Client: My target is a protein, or one domain of it, from uncultured bacterium extrachromosomal DNA RGI00060: MENNSFNYEIVEHIGTLKQAGNITTELNIISFNGGEPKYDLRKWDKPANRMYKGISLSKEEIKTLKDLLNEIKL

My starting nanobody is: QVQLQESGGGLVQPGGSLRLSCAASGSDISTKAMGWYRQAPGKQRELVAAITTKGRTNYADSVKGRFTISRDNAKNTVYLQMNSLKPEDTAVYYCTALDILDLDFYWGQGTQVTVSS

The predicted pose of the binder on its target:
């Protein structure tokens, strides 16, 4: 049972993209299972502080995403 | 580059307390998320405490209520106050810094904490 536990800790909060009732969409930096922190774009149930659907992005992935977003006229 | 140097580790009896310090040099920590990881022999490394650039703290469940992370940006130093220590807290403790502007992550060299009667 050792090493099979799932753990995460929020290292930094970058911002909240949206709040809809109890559900937030946030960009955070999270350490999963003692690993180096990664950017994490994810929905949360804030009263329960529960992770919902999301994606963790490596440093390289977030840099590429930044470049792609800069090309889009919003 | 940030250099991180931990101090304050040592041998302590169960129920005792220690305060770890992490002195940073080479860069200002005010723009960095800071943290403490630990790793015991044969165990997976874990993040035990983190403090954001704005001072919000997060703790592993195993240390909540016993450990307190704090930062003193003026002294470029981060602390971990460890109370009610237990043998399972025995580990090497590493200070970490995350530069959120360039996404670099830095580790200290570690300080040993041993909780034993």
């Amino acid at each position: 049972m050792e090493n099979n536990s799932f753990n995460y800790e929020i290292v930094e909060h970058i911002g909240t993209l949206k709040q809809a009732g109890n559900i937030t969409t946030e960009l955070n930096i999270i350490s999963f299972n003692g690993g180096e922190p990664k950017y994490d774009l994810r929905k949360w149930d804030k009263p329960a502080n529960r992770m919902y659907k999301g994606i963790s992005l490596s440093k390289e992935e977030i840099k590429t995403l930044k470049d792609l977003l800069n090309e889009i006229k919003l | 580059q940030v250099q991180l140097q931990e101090s304050g580790g040592g041998l302590v009896q169960p129920g005792g307390s220690l305060r770890l310090s992490c002195a940073a040099s080479g860069s200002d920590i005010s723009t960095k998320a800071m943290g403490w990881y630990r790793q015991a022999p044969g165990k997976q490394r874990e993040l035990v405490a983190a403090i954001t650039t704005k001072g919000r703290t997060n703790y592993a469940d195993s240390v909540k209520g016993r450990f307190t992370i704090s930062r003193d940006n003026a002294k470029n130093t981060v602390y971990l106050q460890m109370n009610s220590l237990k043998p399972e807290d025995t580990a090497v403790y590493y200070c970490t810094a995350l530069d959120i502007l360039d996404l670099d992550f830095y580790w200290g060299q570690g300080t040993q904490v041993t909780v034993s009667s």

Where does it sit?

Consultant: Numbering each chain sequentially, CDR2 meets the target strand from E9 to E12, the framework touches the target's N33 to G35 loop, and CDR3 reaches target I29, P37, Y39 and K59. All structures and binding changes here are computed, not measured. Each design builds on the best so far, the parent.

Client: Binder L98 and I100 both touch target I29, and I100 also touches E12. Should I prioritize L98->I/I100->V?

Consultant: No particular reason; predicted binding is about unchanged, so the parent stays. I98 moves to target P37, while V100 adds target I14 and a backbone hydrogen bond to Y39. Similar hydrophobic residues seem acceptable here.

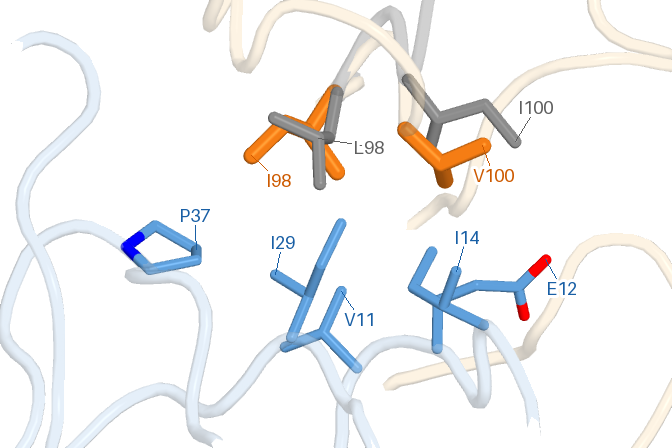
L98->I/I100->V near target I29 and P37, with old side chains gray, new ones orange and target residues blue. Each close-up shows one of several predicted models, with close polar atoms joined by dashes; some don't hold up in repeat predictions, and the text doesn't count them.

Client: Binder T52 rests against target E12, and N58 hydrogen-bonds to target I10's backbone. Does T52->S/N58->D compromise recognition?

Consultant: No, predicted recognition improves, making this the parent. Both contacts persist, D58 adds target E9, and binder A50 meets target V11, though three framework hydrogen bonds disappear. CDR2 may sit better, but neither mutation can be credited alone.

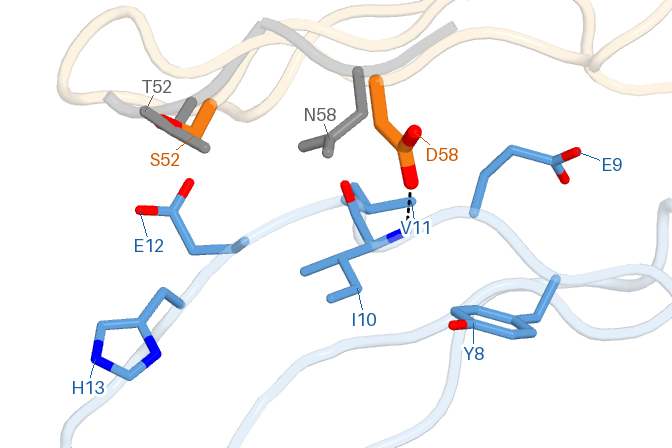
T52->S/N58->D beside target E9, I10 and E12.

Client: Binder D58 touches target E9 and I10; I100 touches target E12, I29 and Y39. Is D58->Y/I100->K a weaker or stronger partner?

Consultant: Far weaker, by prediction, with no reliable placement. Tyrosine may crowd the strand, or lysine may bury a charge against target I29.

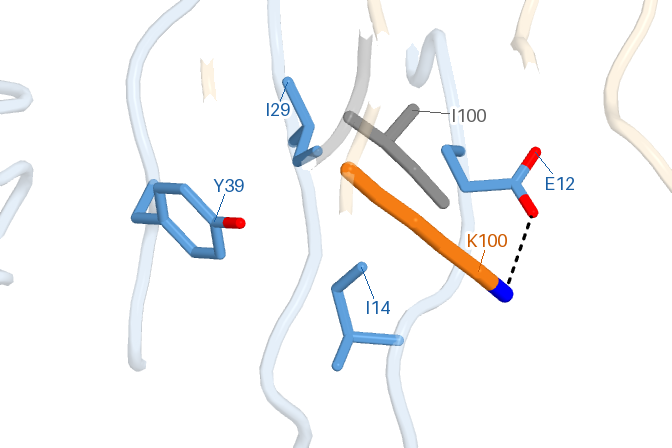
I100->K among target E12, I14, I29 and Y39.

Client: Binder K32 has no lasting contact, and S52 touches target E12. Does K32->F/S52->D reduce binding?

Consultant: Yes, predicted binding drops sharply, and no convincing complex forms. Aspartate could repel target E12, though its effect isn't isolated.

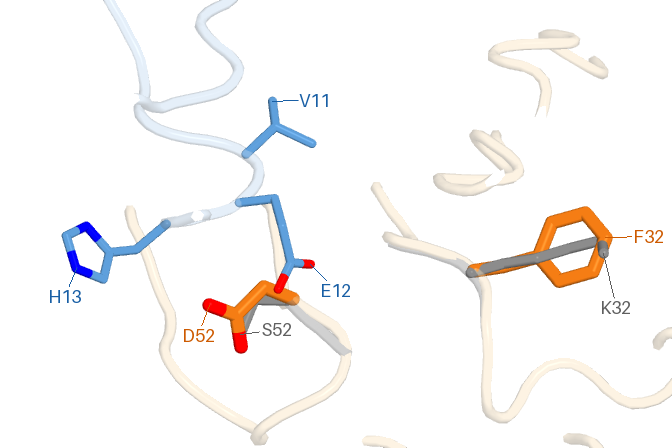
K32->F/S52->D laid onto the parent's pose near target E12.

Client: Binder D58 holds the target strand, and I100 covers target I29. Your call on D58->N/I100->G: keep, cut, or indifferent?

Consultant: Cut; modelled binding is far worse, and the placement uncertain. Asparagine merely restores the starting residue, so I suspect glycine, which removes packing and loosens the loop.

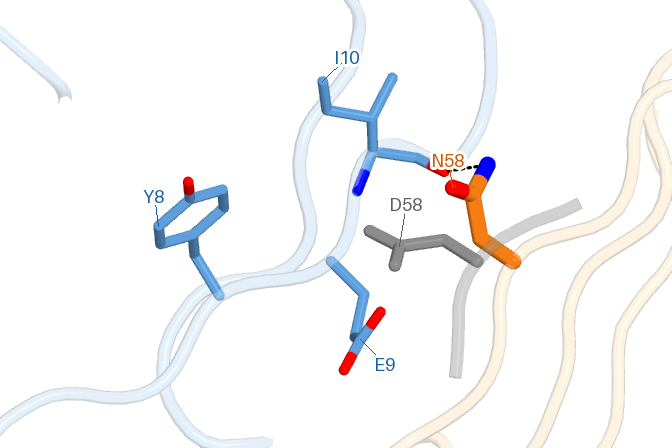
D58->N beside target Y8, E9 and I10.

Client: Binder I51 grazes target V11, while T53 hydrogen-bonds to target E12 through backbone and side chain. Should I prioritize I51->T/T53->V?

Consultant: No, deprioritize it; predicted binding falls steeply, without a dependable pose. Valine lacks threonine's hydrogen-bonding hydroxyl, and a polar residue at 51 might unsettle the nanobody's core.

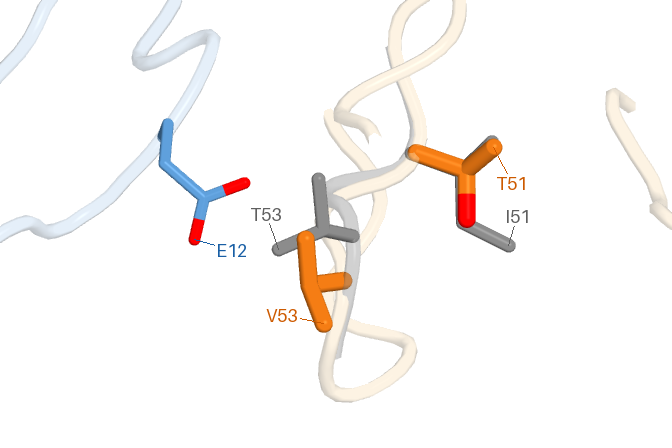
I51->T/T53->V with target E12.

Client: Binder R56 brushes target H13, and D58 meets target E9 and I10. Does R56->S/D58->Y compromise recognition?

Consultant: Yes, severely in the prediction, which leaves the arrangement unresolved. Both designs containing Y58 fare badly, suggesting its ring doesn't fit.

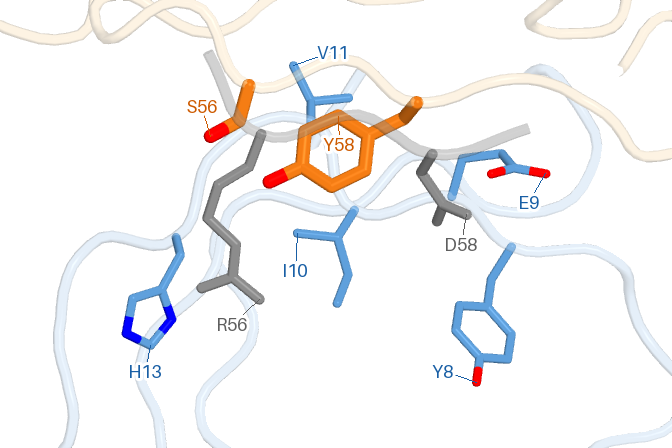
R56->S/D58->Y near target E9, I10 and H13.

Client: Binder A50 touches target V11, and T53 bonds to target E12. Is A50->V/T53->R weaker or stronger?

Consultant: Weaker, the prediction suggests. V50 still touches target V11, and R53 trades the hydroxyl's bond for a salt bridge with E12. Compact residues may fit better at either position.

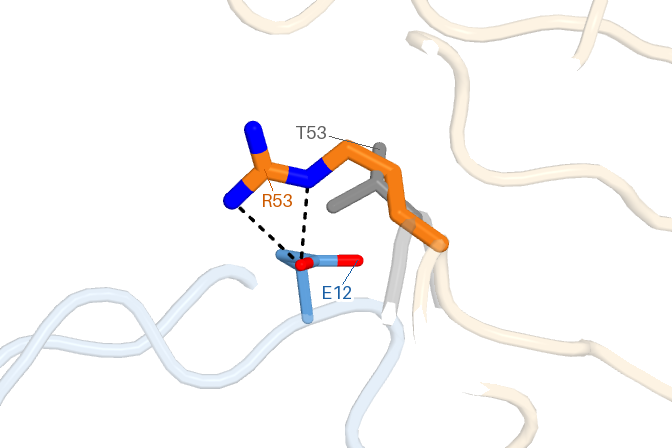
T53->R beside target E12.

Client: Binder K32 lacks a regular partner, and R56 only skims target H13. Does K32->Y/R56->S reduce binding?

Consultant: No, it increases predicted binding and becomes the parent. Neither new residue holds a contact, so the contacts don't explain the gain. Tolerance of S56 does further implicate Y58 in the earlier loss.

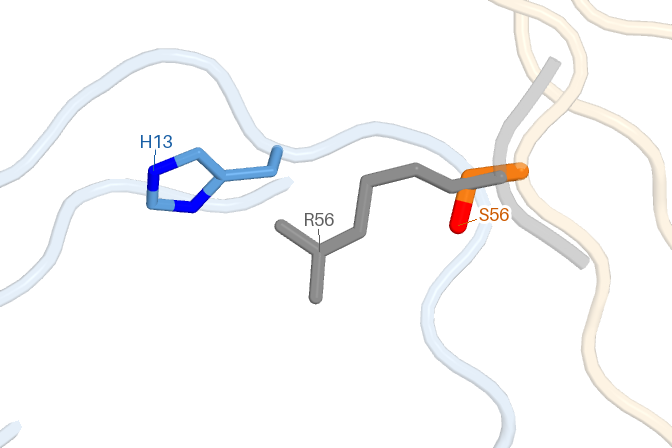
R56->S near target H13.

Client: Binder L98 touches target I29 and P37; I100 touches target E12, I29 and Y39. Keep, cut, or indifferent on L98->V/I100->V?

Consultant: Indifferent; computed binding is flat, and the parent stays. V100 retains those contacts, while V98 only grazes target V11. Leucine's extra reach at 98 seems dispensable.

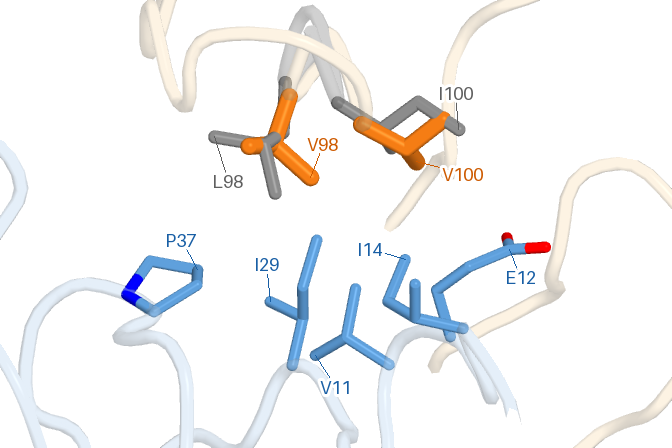
L98->V/I100->V near target V11, I29 and P37.

Client: Binder T53 bonds to target E12, D102's backbone bonds to target K59, and L103 touches target I29, Y39 and K59. Should I prioritize T53->R/D102->A/L103->V?

Consultant: No; expected binding falls. R53 again forms its salt bridge, A102 loses the backbone bond, and V103 exchanges target I29 for I62. Any could contribute, although both R53 designs lose ground.

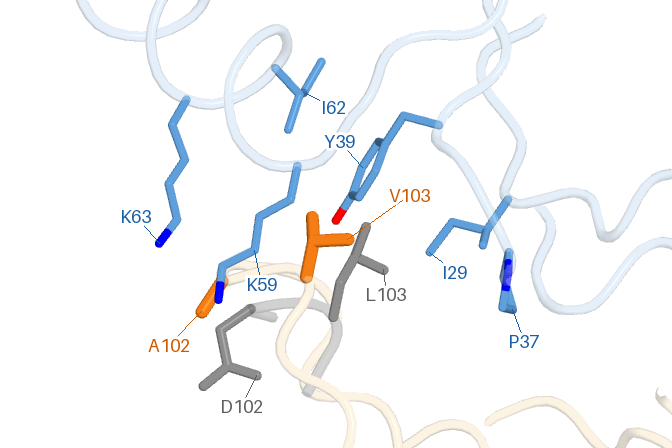
D102->A/L103->V near target Y39, K59 and I62.

Client: Binder D28 has no stable contact, L98 touches target I29 and P37, and L101 brushes target Y39. Does D28->T/L98->V/L101->K compromise recognition?

Consultant: No, modelled recognition improves, and this becomes the parent. V98 keeps target P37, binder I100 adds target I14, and the backbones of K101 and D102 hydrogen-bond to target Y39. CDR3 may settle more closely, though no single mutation earns the credit.

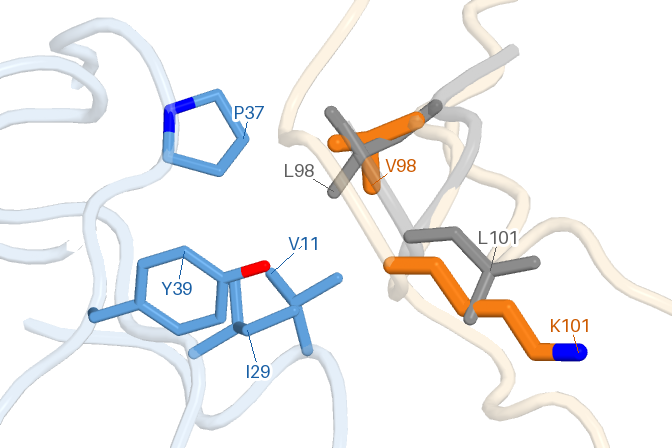
L98->V/L101->K near target P37 and Y39.

Client: Binder V98 touches target P37; L103 lies against target I29, K38, Y39 and K59. Is V98->R/L103->I weaker or stronger?

Consultant: Much weaker, by prediction, with no trustworthy pose. Leucine, isoleucine and valine are all tolerated at 98, so a long, charged arginine is my main suspect.

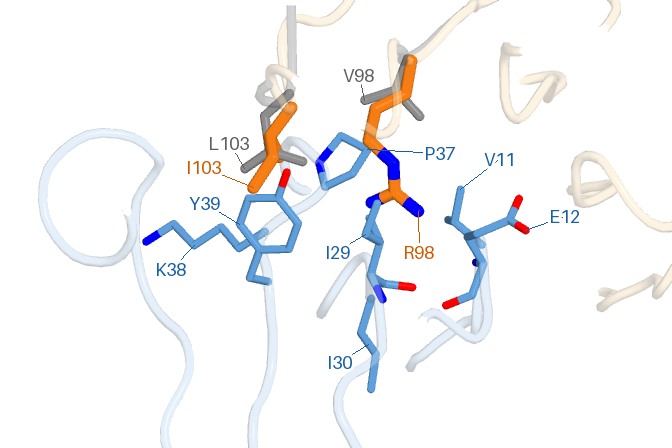
V98->R/L103->I laid onto the parent's pose near target I29, P37 and Y39.

Client: Binder S52 touches target E12, and F105 covers target E36 and P37. Does S52->N/F105->R reduce binding?

Consultant: Yes, it reduces predicted binding, and the pose shifts. N52 keeps its contact, while R105 forms a salt bridge with target E9 and hydrogen bonds to S31, G34 and G35. These may not repay the lost aromatic packing.

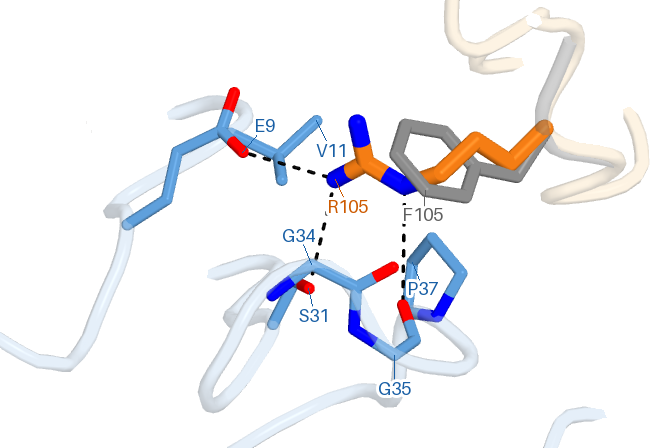
F105->R near target E9, S31 and G34, with the parent laid onto the new pose.

Client: Binder D58 touches target E9 and bonds to I10; Y59 just reaches target E9. Your call on D58->V/Y59->K?

Consultant: Cut; computed binding worsens greatly. Both residues remain near target E9, but valine's side chain cannot hydrogen-bond to I10, a plausible cause. Framework contacts also rearrange.

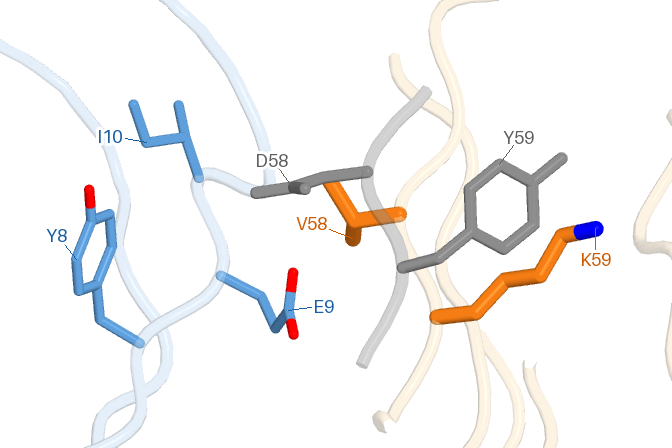
D58->V/Y59->K beside target Y8, E9 and I10.

Client: Binder L103 contacts target I29, K38, Y39 and K59; F105 contacts target E36 and P37. Should I prioritize L103->N/F105->W?

Consultant: No, deprioritize it; predicted binding falls sharply. W105 keeps both partners, whereas N103 retains only target Y39 and adds a hydrogen bond to P37's backbone. Losing leucine's packing probably hurts, though tryptophan's bulk could too.

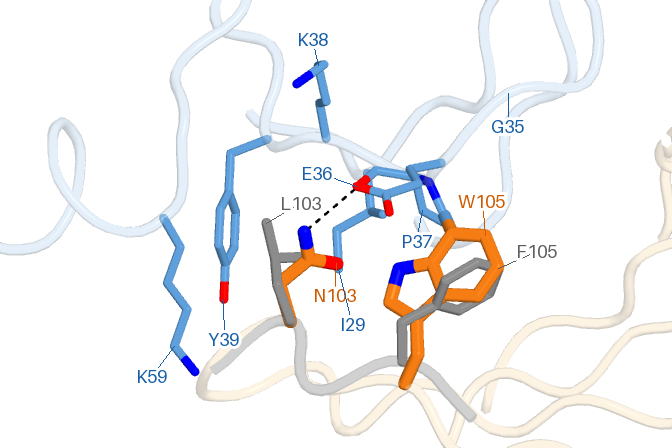
L103->N/F105->W near target E36, P37 and Y39.

Client: Binder A33 touches target V11, I100 touches target E12, I14 and I29, and the backbones of I100 and K101 bond to target Y39. Does A33->G/I100->L/K101->R compromise recognition?

Consultant: Yes, predicted recognition suffers badly, and no clear pose emerges. Glycine removes the methyl facing target V11, and leucine lacks the beta branching of isoleucine and valine. Either could matter, as could arginine.

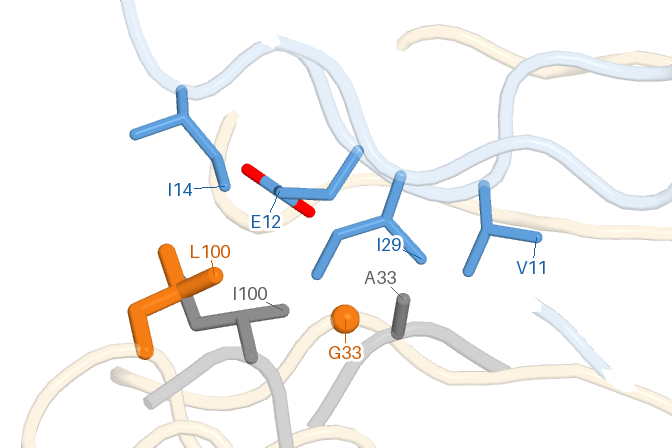
A33->G/I100->L near target V11, I14 and I29.

Client: Which design is best overall?

Consultant: The one carrying D28->T/K32->Y/T52->S/R56->S/N58->D/L98->V/L101->K: QVQLQESGGGLVQPGGSLRLSCAASGSTISTYAMGWYRQAPGKQRELVAAISTKGSTDYADSVKGRFTISRDNAKNTVYLQMNSLKPEDTAVYYCTAVDIKDLDFYWGQGTQVTVSS

Its predicted binding is far better than the start's, with moderate confidence in the interface.

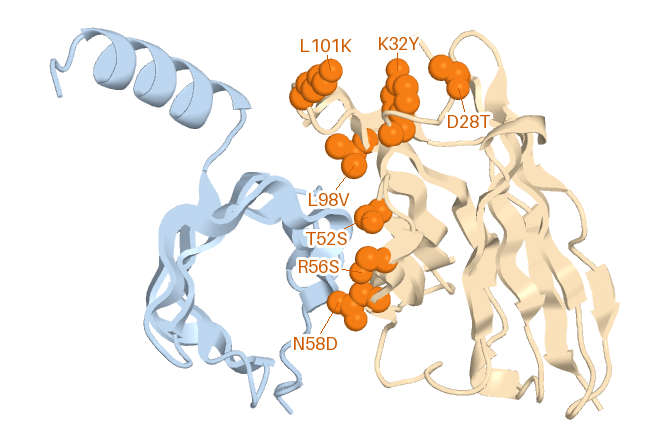
The final complex, with target pale blue, binder pale orange and side chains changed from the start as orange spheres.

Client: What does this target want from a binder?

Consultant: Along the target's E9 to E12 strand, the predictions favor compact binder residues: A33 and A50 against V11, S52 and the hydroxyl-bearing T53 against E12, and D58 bonding to I10's backbone.

In CDR3, they favor hydrophobic packing: an aliphatic residue at 98, isoleucine or valine at 100 over target I29, leucine at 103 against target Y39, and phenylalanine at 105 over target P37. Backbone bonds from binder 100 to 102 hold target Y39, and binder D104 pairs with target K59.

They disfavor designs with tyrosine or valine at 58, arginine or valine at 53, aspartate at 52, or glycine, polar or charged residues at those hydrophobic CDR3 positions, even when new salt bridges form. Because mutations come in groups, each preference remains an inference.